# A nanobody against an archaeal BRCT domain-containing protein

The surface covered by this nanobody spanned helices, strands and loops of a BRCT domain-containing protein from a Euryarchaeota archaeon. The helices presented arginines beside phenylalanines, the strands offered tyrosines, a valine, a threonine and charged groups, and the loops added a proline, an aspartate and another arginine. All structures and outcomes described here were computed, and none was measured in an experiment.

Target sequence: MTHQASVRRARTQRTTRLTGFVVTWDVNSRDRAQSGRVRRFVYGDKTHVDGKLYTYPGFVHREGVRYLGQSVLFVTKGHLEALCGFLRSNGLVPVVTEAWLGRILRL

Starting nanobody (VHH, 116 residues): QLQLVESGGGLVQAGGSLRLSCTASGSTDYMGWFRQGPGKEREFVAVIWVALGVTYYVDSVKGRFTISRDNAKNTLYLQMNSLKSEDTAVYYCAAKDFSRGSKFYWGKGTRVTVSS

Predicted complex (target, then binder):
Amino acid sequence: MTHQASVRRARTQRTTRLTGFVVTWDVNSRDRAQSGRVRRFVYGDKTHVDGKLYTYPGFVHREGVRYLGQSVLFVTKGHLEALCGFLRSNGLVPVVTEAWLGRILRL
Amino acid sequence: QLQLVESGGGLVQAGGSLRLSCTASGSTDYMGWFRQGPGKEREFVAVIWVALGVTYYVDSVKGRFTISRDNAKNTLYLQMNSLKSEDTAVYYCAAKDFSRGSKFYWGKGTRVTVSS
């Protein structure tokens, strides 16, 4: 049964701190190819072909990846090299900070 | 201008295998295969996101077809196993390079005929 990869967020571990990295970068707004490539990689893409819509999920939709803000992701160790490798291959300098995420609290 | 050249099509008996190839003339971000059977609309078969190696397939080919790429040769492959008469189609290589805009570029196609 083909169902799209669910865009469900990673299953929350209720009592365990999530260990990983906060990765930040800064795109060059003058380089439209670079910024477009990064946007599509991180957030995904939609393409019409012959009147049909195809959706390619982005890096943020992977388990162990959490969107924290524009050009800011939290990733578990298993995703760090893939993200940093992609950013470097596009001429960007990722800033990586070791981090732990706790439970999400509603305010 | 991105150019795509396919090869590997032919006539094969049901249950057989074929390997299609597609060479791109420049850099690509997505590469994939579409097909158009007799009297049908062109349909998606498989795509690979080149930088990540992530693949997507239409359900009807999962477990039978494998998309892969040789980065050094800039060449895309489609290994087609357990072929069925329903797989008879012209297979088109398609590619997208984000620096060239948001549209797919297309090869001329290679014909695959699966006889029963």

Residues are numbered sequentially along each chain, without an antibody numbering scheme. In the starting model, binder Asp29, Arg42 and Lys96 formed salt bridges with target Arg37, Asp50 and Asp45, respectively, while aromatic and aliphatic side chains supplied most of the packing. Each mutant carried one mutation in the binder and was compared with its parent, the best design so far, called the incumbent.

## Val47 to Asp

Val47 to Asp was predicted to be unfavorable for binding. The valine had rested against target Tyr56, and with aspartate the binder could not be placed reliably. Burying a carboxylate beside an aromatic ring probably cost hydration without supplying a partner for the charge.

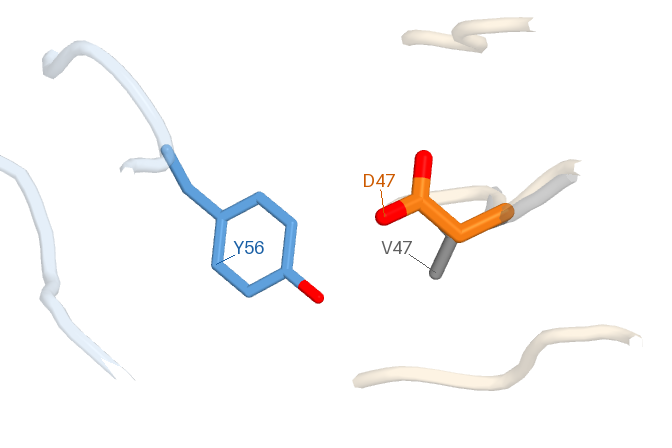
Val47 to Asp near target Tyr56, with the mutant laid onto the earlier pose, the old side chain in gray, the new in orange and target residues in blue. The close-ups each come from a single predicted structure, whose polar contacts are dashed; only those that persist from model to model count as bonds in the text.

## Leu52 to Asp

In the Leu52 to Asp mutant, predicted binding was greatly enhanced. Leucine had packed against target Phe41, whereas aspartate formed a salt bridge with target Arg62. Nearby, binder Ala51 picked up contact with target Phe41 and binder Val54 with target Arg62, and binder Lys96 no longer lay close to the like charge of target Arg40. The new charge pair was a likely source of the gain, perhaps helped by these adjustments. This mutant became the incumbent.

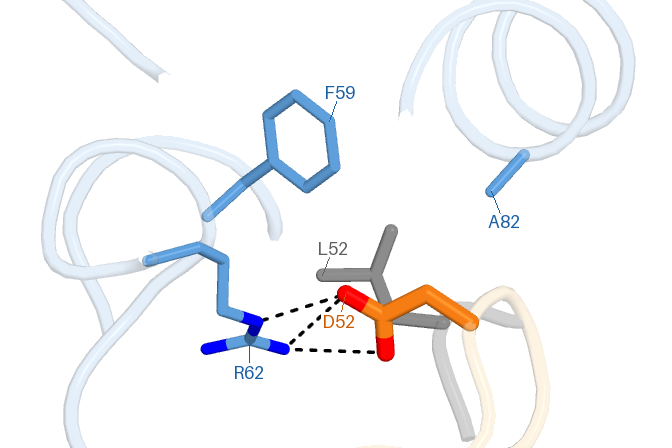
Leu52 to Asp with target Phe59, Arg62 and Ala82, the old binder laid onto the new pose.

## Trp49 to Ile

Given Trp49 to Ile, the mutant was expected to fall short of the incumbent in binding. The indole had lain against target Phe41 and Tyr56, but isoleucine only grazed target Arg62. Binder Tyr30 also lost hydrogen bonds to target Asp45 and Thr47, and nothing evident made up for these losses.

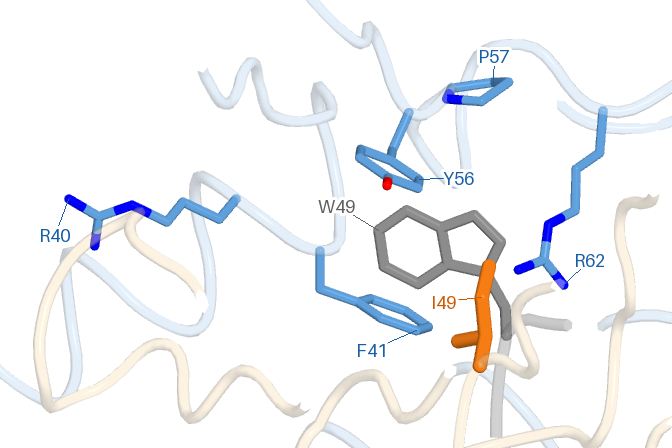
Trp49 to Ile among target Phe41, Tyr56 and Arg62.

## Trp49 to Ser

Trp49 to Ser was computed to be favorable for binding. Serine scarcely reached target Phe41 and Arg62, and binder Tyr30 again lost those hydrogen bonds. This time, however, new packing appeared elsewhere: binder Lys96, Phe98 and Ser99 met target Tyr56, Phe41 and Arg37, respectively. A small residue may have let that binder loop settle in a way that neither tryptophan nor isoleucine allowed. Ser49 was carried forward with Asp52.

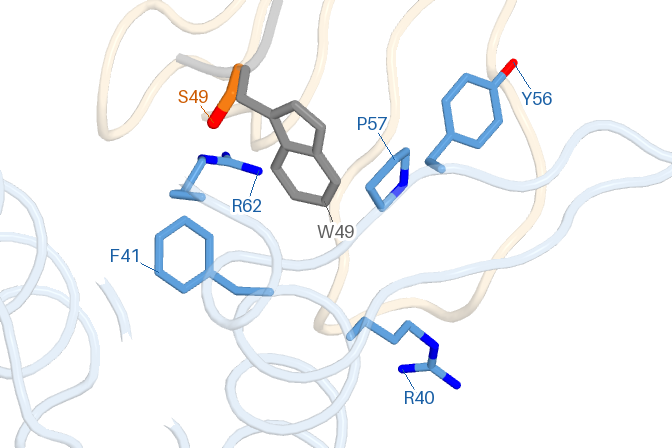
Trp49 to Ser among target Phe41, Tyr56 and Arg62.

## Ala51 to Phe

The Ala51 to Phe mutant showed diminished binding in the model. Alanine had touched target Phe41 and Phe86, and the ring kept both while reaching target Ala82 and Gly85. Binder Tyr56, however, lost a hydrogen bond to target Arg62, suggesting that the added bulk disturbed the neighboring fit.

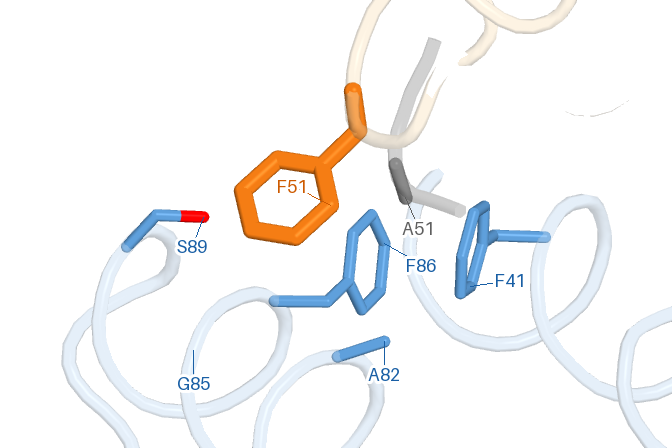
Ala51 to Phe beside target Phe41, Ala82, Gly85 and Phe86.

## Asp29 to Tyr

With Asp29 changed to Tyr, binding was expected to fall far below the incumbent's. Aspartate had packed against target Arg37 and paired with its charge. Tyrosine instead hydrogen-bonded to target Arg40 and Asp45, while binder Ala51 and Lys96 lost some packing. Neutral hydrogen bonds were apparently a poor exchange for the salt bridge.

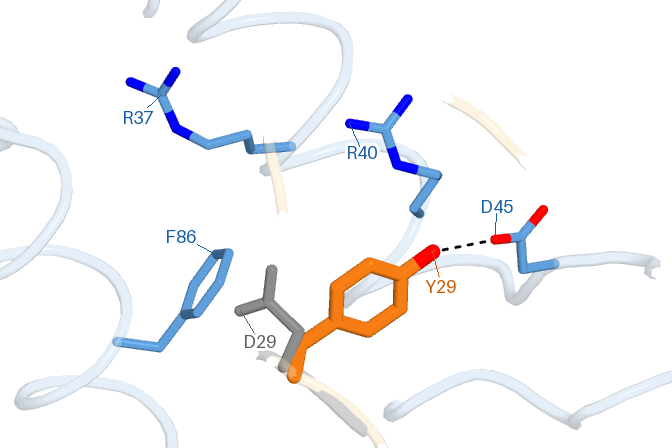
Asp29 to Tyr with target Arg37, Arg40 and Asp45.

## Asp52 to Ile

Asp52 to Ile was predicted to be strongly unfavorable. Isoleucine lay against target Phe41, Phe59 and Arg62 but could not reproduce the salt bridge to that arginine, and binder Asp29, Ala51 and Val54 each lost a packing contact. Together with the earlier leucine, this implied that charge mattered more here than nonpolar surface.

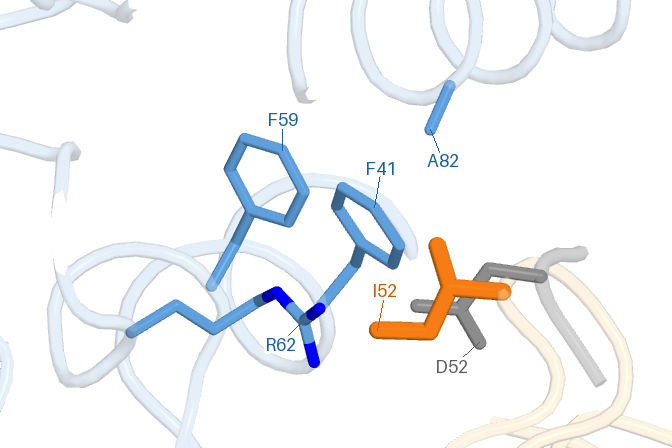
Asp52 to Ile beside target Phe41, Phe59 and Arg62.

## Phe98 to Ser

In the Phe98 to Ser mutant, computed binding was sharply diminished. Phenylalanine had nestled among target Arg37, Arg40, Phe41 and Asp45, with a backbone hydrogen bond to Arg40. The serine mutant had no dependable binding geometry, plausibly because so short a side chain left that space unfilled.

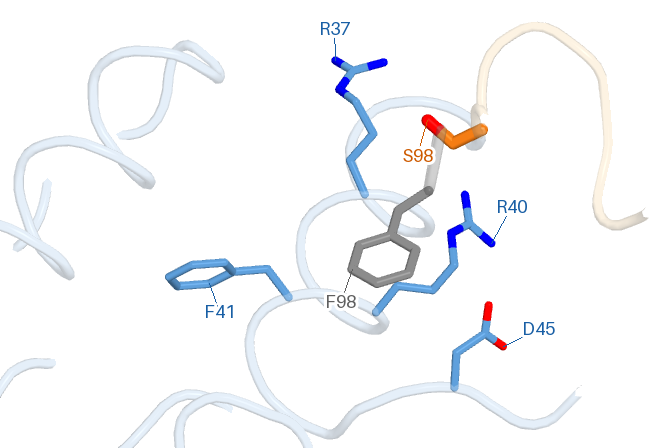
Phe98 to Ser with target Arg37, Arg40, Phe41 and Asp45.

## Phe98 to Ile

Given Phe98 to Ile, the mutant was expected to bind far less well than the incumbent. Its placement on the target was also uncertain, so no new contacts could be assigned. Hydrophobicity alone seemed insufficient: a branched chain lacks the flat face that a ring offers to arginines and other aromatics.

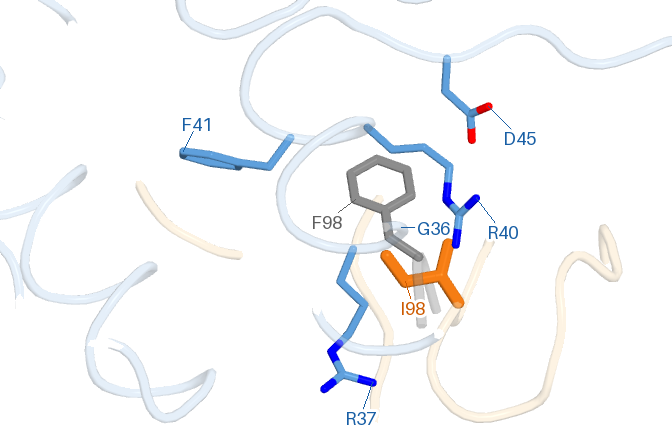
Phe98 to Ile with target Gly36, Arg37, Arg40, Phe41 and Asp45.

## Phe98 to Tyr

Phe98 to Tyr was modelled as highly unfavorable. The ring still met target Arg37, Arg40 and Asp45, but contact with target Phe41 and the backbone hydrogen bond were gone. So was the salt bridge between binder Asp29 and target Arg37. Accommodating a single hydroxyl may have displaced the ring and its neighbors.

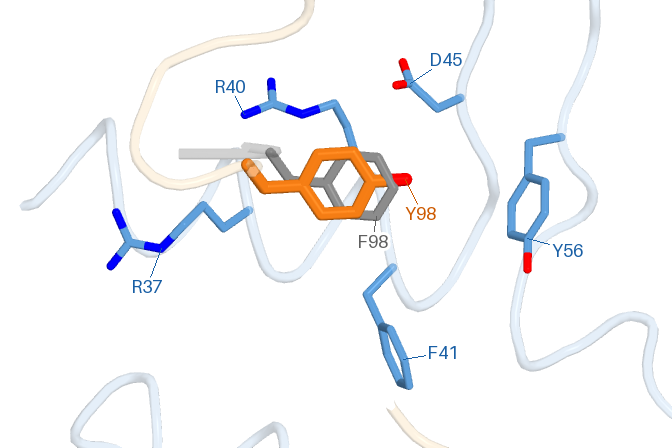
Phe98 to Tyr with target Arg37, Arg40, Phe41 and Asp45.

## Ser49 to Gln

The Ser49 to Gln mutant had greatly diminished predicted binding. Where serine had hardly touched the target, glutamine packed against target Phe41 and hydrogen-bonded to target Arg62. Meanwhile binder Tyr56 lost its own bond to that arginine, and binder Phe98 lost contact with target Asp45. The longer side chain seemed to gain its contacts at the expense of others.

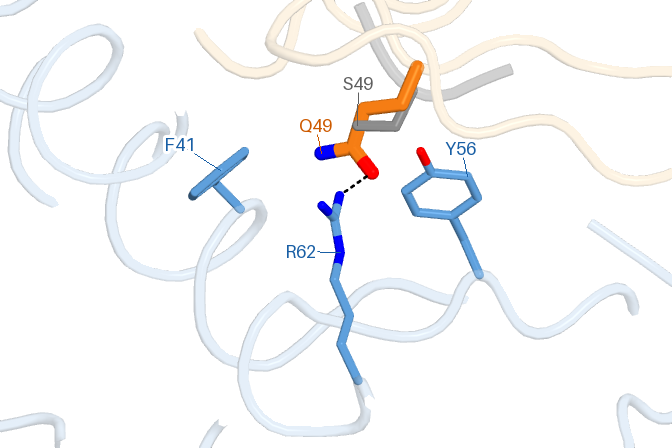
Ser49 to Gln near target Phe41, Tyr56 and Arg62.

## Lys103 to Ser

Given Lys103 to Ser, the mutant was expected to roughly equal the incumbent in binding. Both side chains merely brushed target Thr47, consistent with a peripheral position where neither length nor charge counted for much. The incumbent kept its lysine.

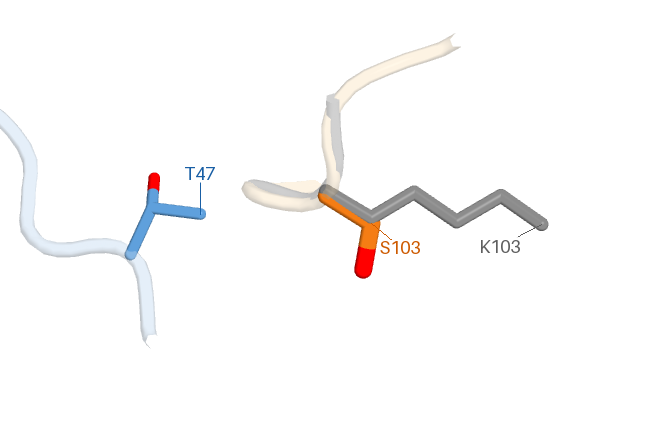
Lys103 to Ser near target Thr47.

## Phe98 to Trp

Phe98 to Trp was computed to be unfavorable. The indole retained the phenyl ring's packing partners, reached target Phe86 and hydrogen-bonded to target Asp45. Yet the backbone bond to target Arg40 disappeared, as did packing of binder Asp29 on target Arg37 and binder Ala51 on target Phe86. Keeping an aromatic face on target Phe41 may explain why the penalty was milder than for tyrosine.

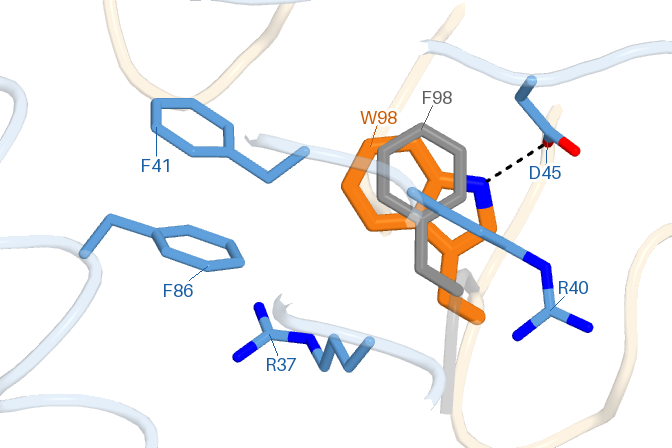
Phe98 to Trp with target Arg37, Arg40, Phe41, Asp45 and Phe86.

## Tyr30 to Met

In the Tyr30 to Met mutant, predicted binding was enhanced. Methionine preserved the packing against target Tyr56 but gave up a hydrogen bond to the backbone of target Pro57. Binder Tyr56 and Lys96 each lost a contact too, so the contacts did not explain the gain, although a flexible chain may have fitted more easily. Met30 joined Ser49 and Asp52 in the incumbent.

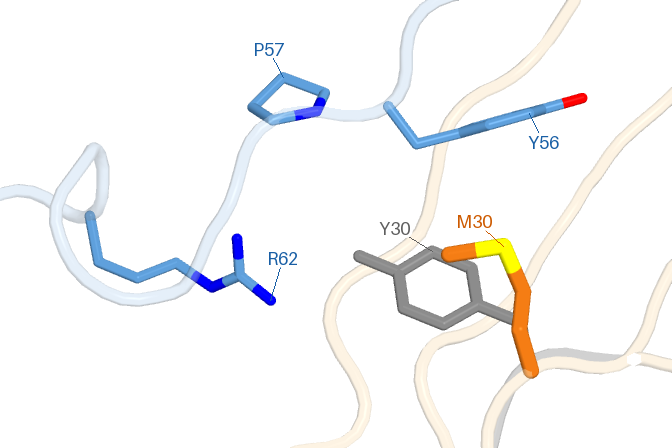
Tyr30 to Met beside target Tyr56, Pro57 and Arg62.

## Phe98 to Asn

With Phe98 changed to Asn, the mutant was expected to trail the new incumbent by a wide margin. The ring had still been seated against target Arg37, Arg40, Phe41 and Asp45, and without it no trustworthy arrangement emerged. A small polar amide presumably could not replace that broad packing surface.

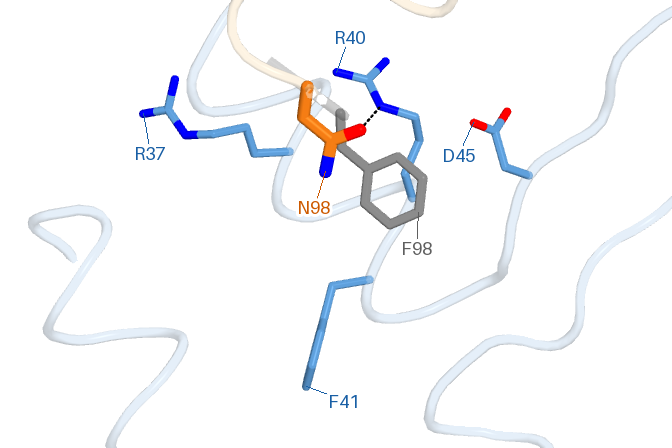
Phe98 to Asn with target Arg37, Arg40, Phe41 and Asp45.

## Val47 to Asp in the Met30 background

Val47 to Asp was predicted to be strongly unfavorable in this background. Valine's contact with target Tyr56 had persisted, and aspartate once more left the complex poorly defined. The intervening mutations had apparently made this spot no more hospitable to a negative charge.

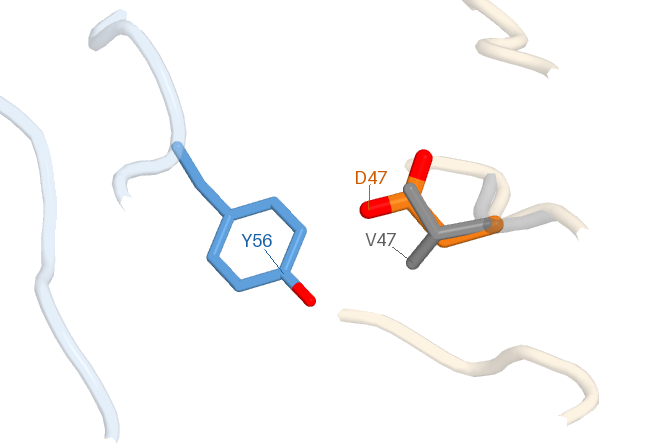
Val47 to Asp near target Tyr56, with the mutant laid onto the earlier pose.

## Asp52 to Ile in the Met30 background

In this Asp52 to Ile mutant, modelled binding was diminished. The salt bridge to target Arg62 again gave way to packing against target Phe41, Phe59 and Arg62, and binder Ala51 and Val54 again lost contacts. A new salt bridge between binder Glu41 and target Lys52 may have softened the loss.

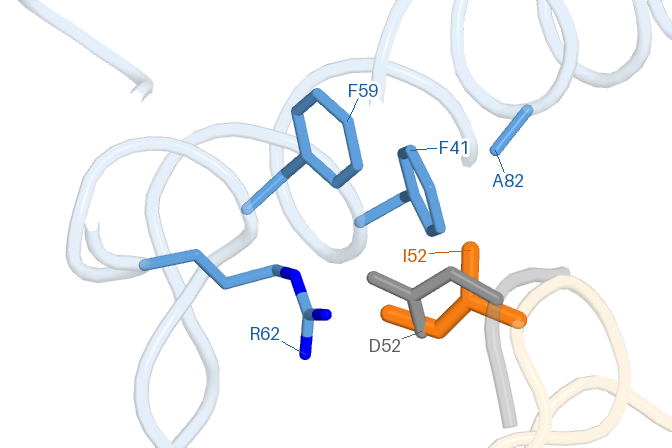
Asp52 to Ile beside target Phe41, Phe59 and Arg62.

## Met30 to Trp

Given Met30 to Trp, the mutant was expected to bind less well than the incumbent. Both residues leaned on target Tyr56. Binder Lys96 lost its packing against target Thr47, although binder Glu41 gained a salt bridge with target Lys52. Since methionine had also outranked tyrosine, the position seemed to suit a slender chain better than a rigid ring.

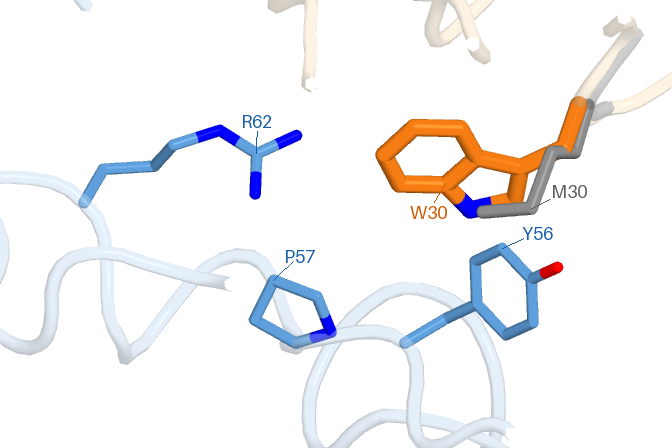
Met30 to Trp beside target Tyr56, Pro57 and Arg62.

## Ala51 to Val

Ala51 to Val had essentially no predicted effect on binding. Valine touched target Phe41 and Phe86 just as alanine had, suggesting room for a modest increase in size, though not for the phenylalanine tried earlier. Alanine was retained.

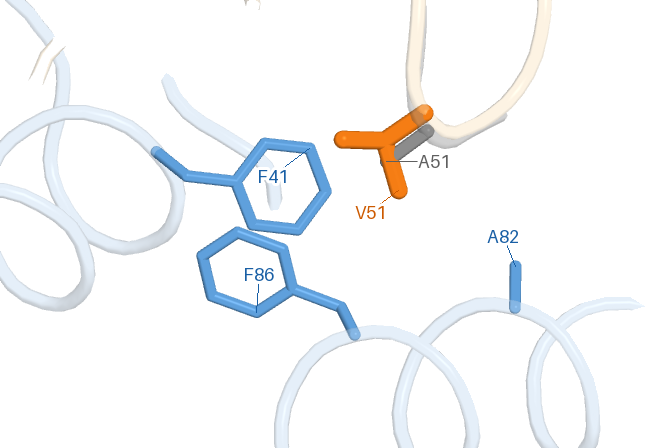
Ala51 to Val beside target Phe41, Ala82 and Phe86.

## The resulting design

The best design of the series combined Tyr30 to Met, Trp49 to Ser and Leu52 to Asp. It was predicted to bind far better than the starting nanobody, and its interface was modelled with confidence.

Final sequence: QLQLVESGGGLVQAGGSLRLSCTASGSTDMMGWFRQGPGKEREFVAVISVADGVTYYVDSVKGRFTISRDNAKNTLYLQMNSLKSEDTAVYYCAAKDFSRGSKFYWGKGTRVTVSS

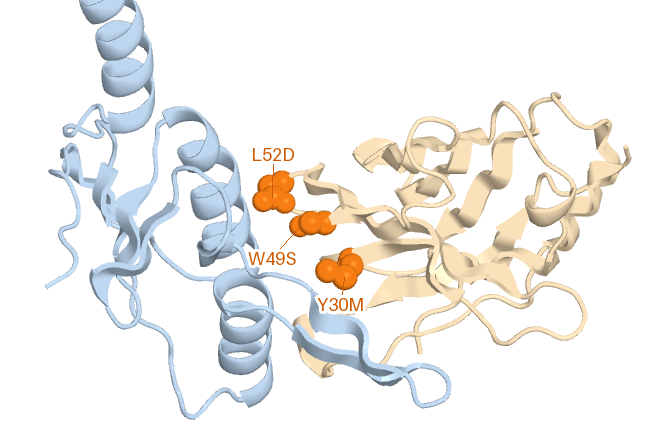
The whole final complex, with the target in pale blue, the binder in pale orange and the side chains that differ from the start as orange spheres.

## What this target wants from a binder

The predictions favored carboxylates facing two target arginines: binder Asp29 opposite Arg37 and binder Asp52 opposite Arg62. They also favored phenylalanine at binder position 98, set among target Arg37, Arg40, Phe41 and Asp45, where every replacement tried was worse, including the other aromatics.

Target Tyr56 was best served by nonpolar residues of moderate size, binder Met30 and Val47. Near target Phe41, small residues did best: serine at binder position 49 and alanine or valine at 51. Binder Phe34, Phe44, Phe104 and Trp106 covered target Val49 and Tyr54, while binder Arg42 and Lys96 paired with target Asp50 and Asp45, although no mutation tested their contributions.

The predictions argued against a negative charge at binder position 47, an aliphatic residue at 52, large rings at 30 or 51, and the larger side chains tried at 49. Several bulkier residues made additional contacts of their own yet ranked lower, so each side chain was best judged together with what its neighbors gained or lost.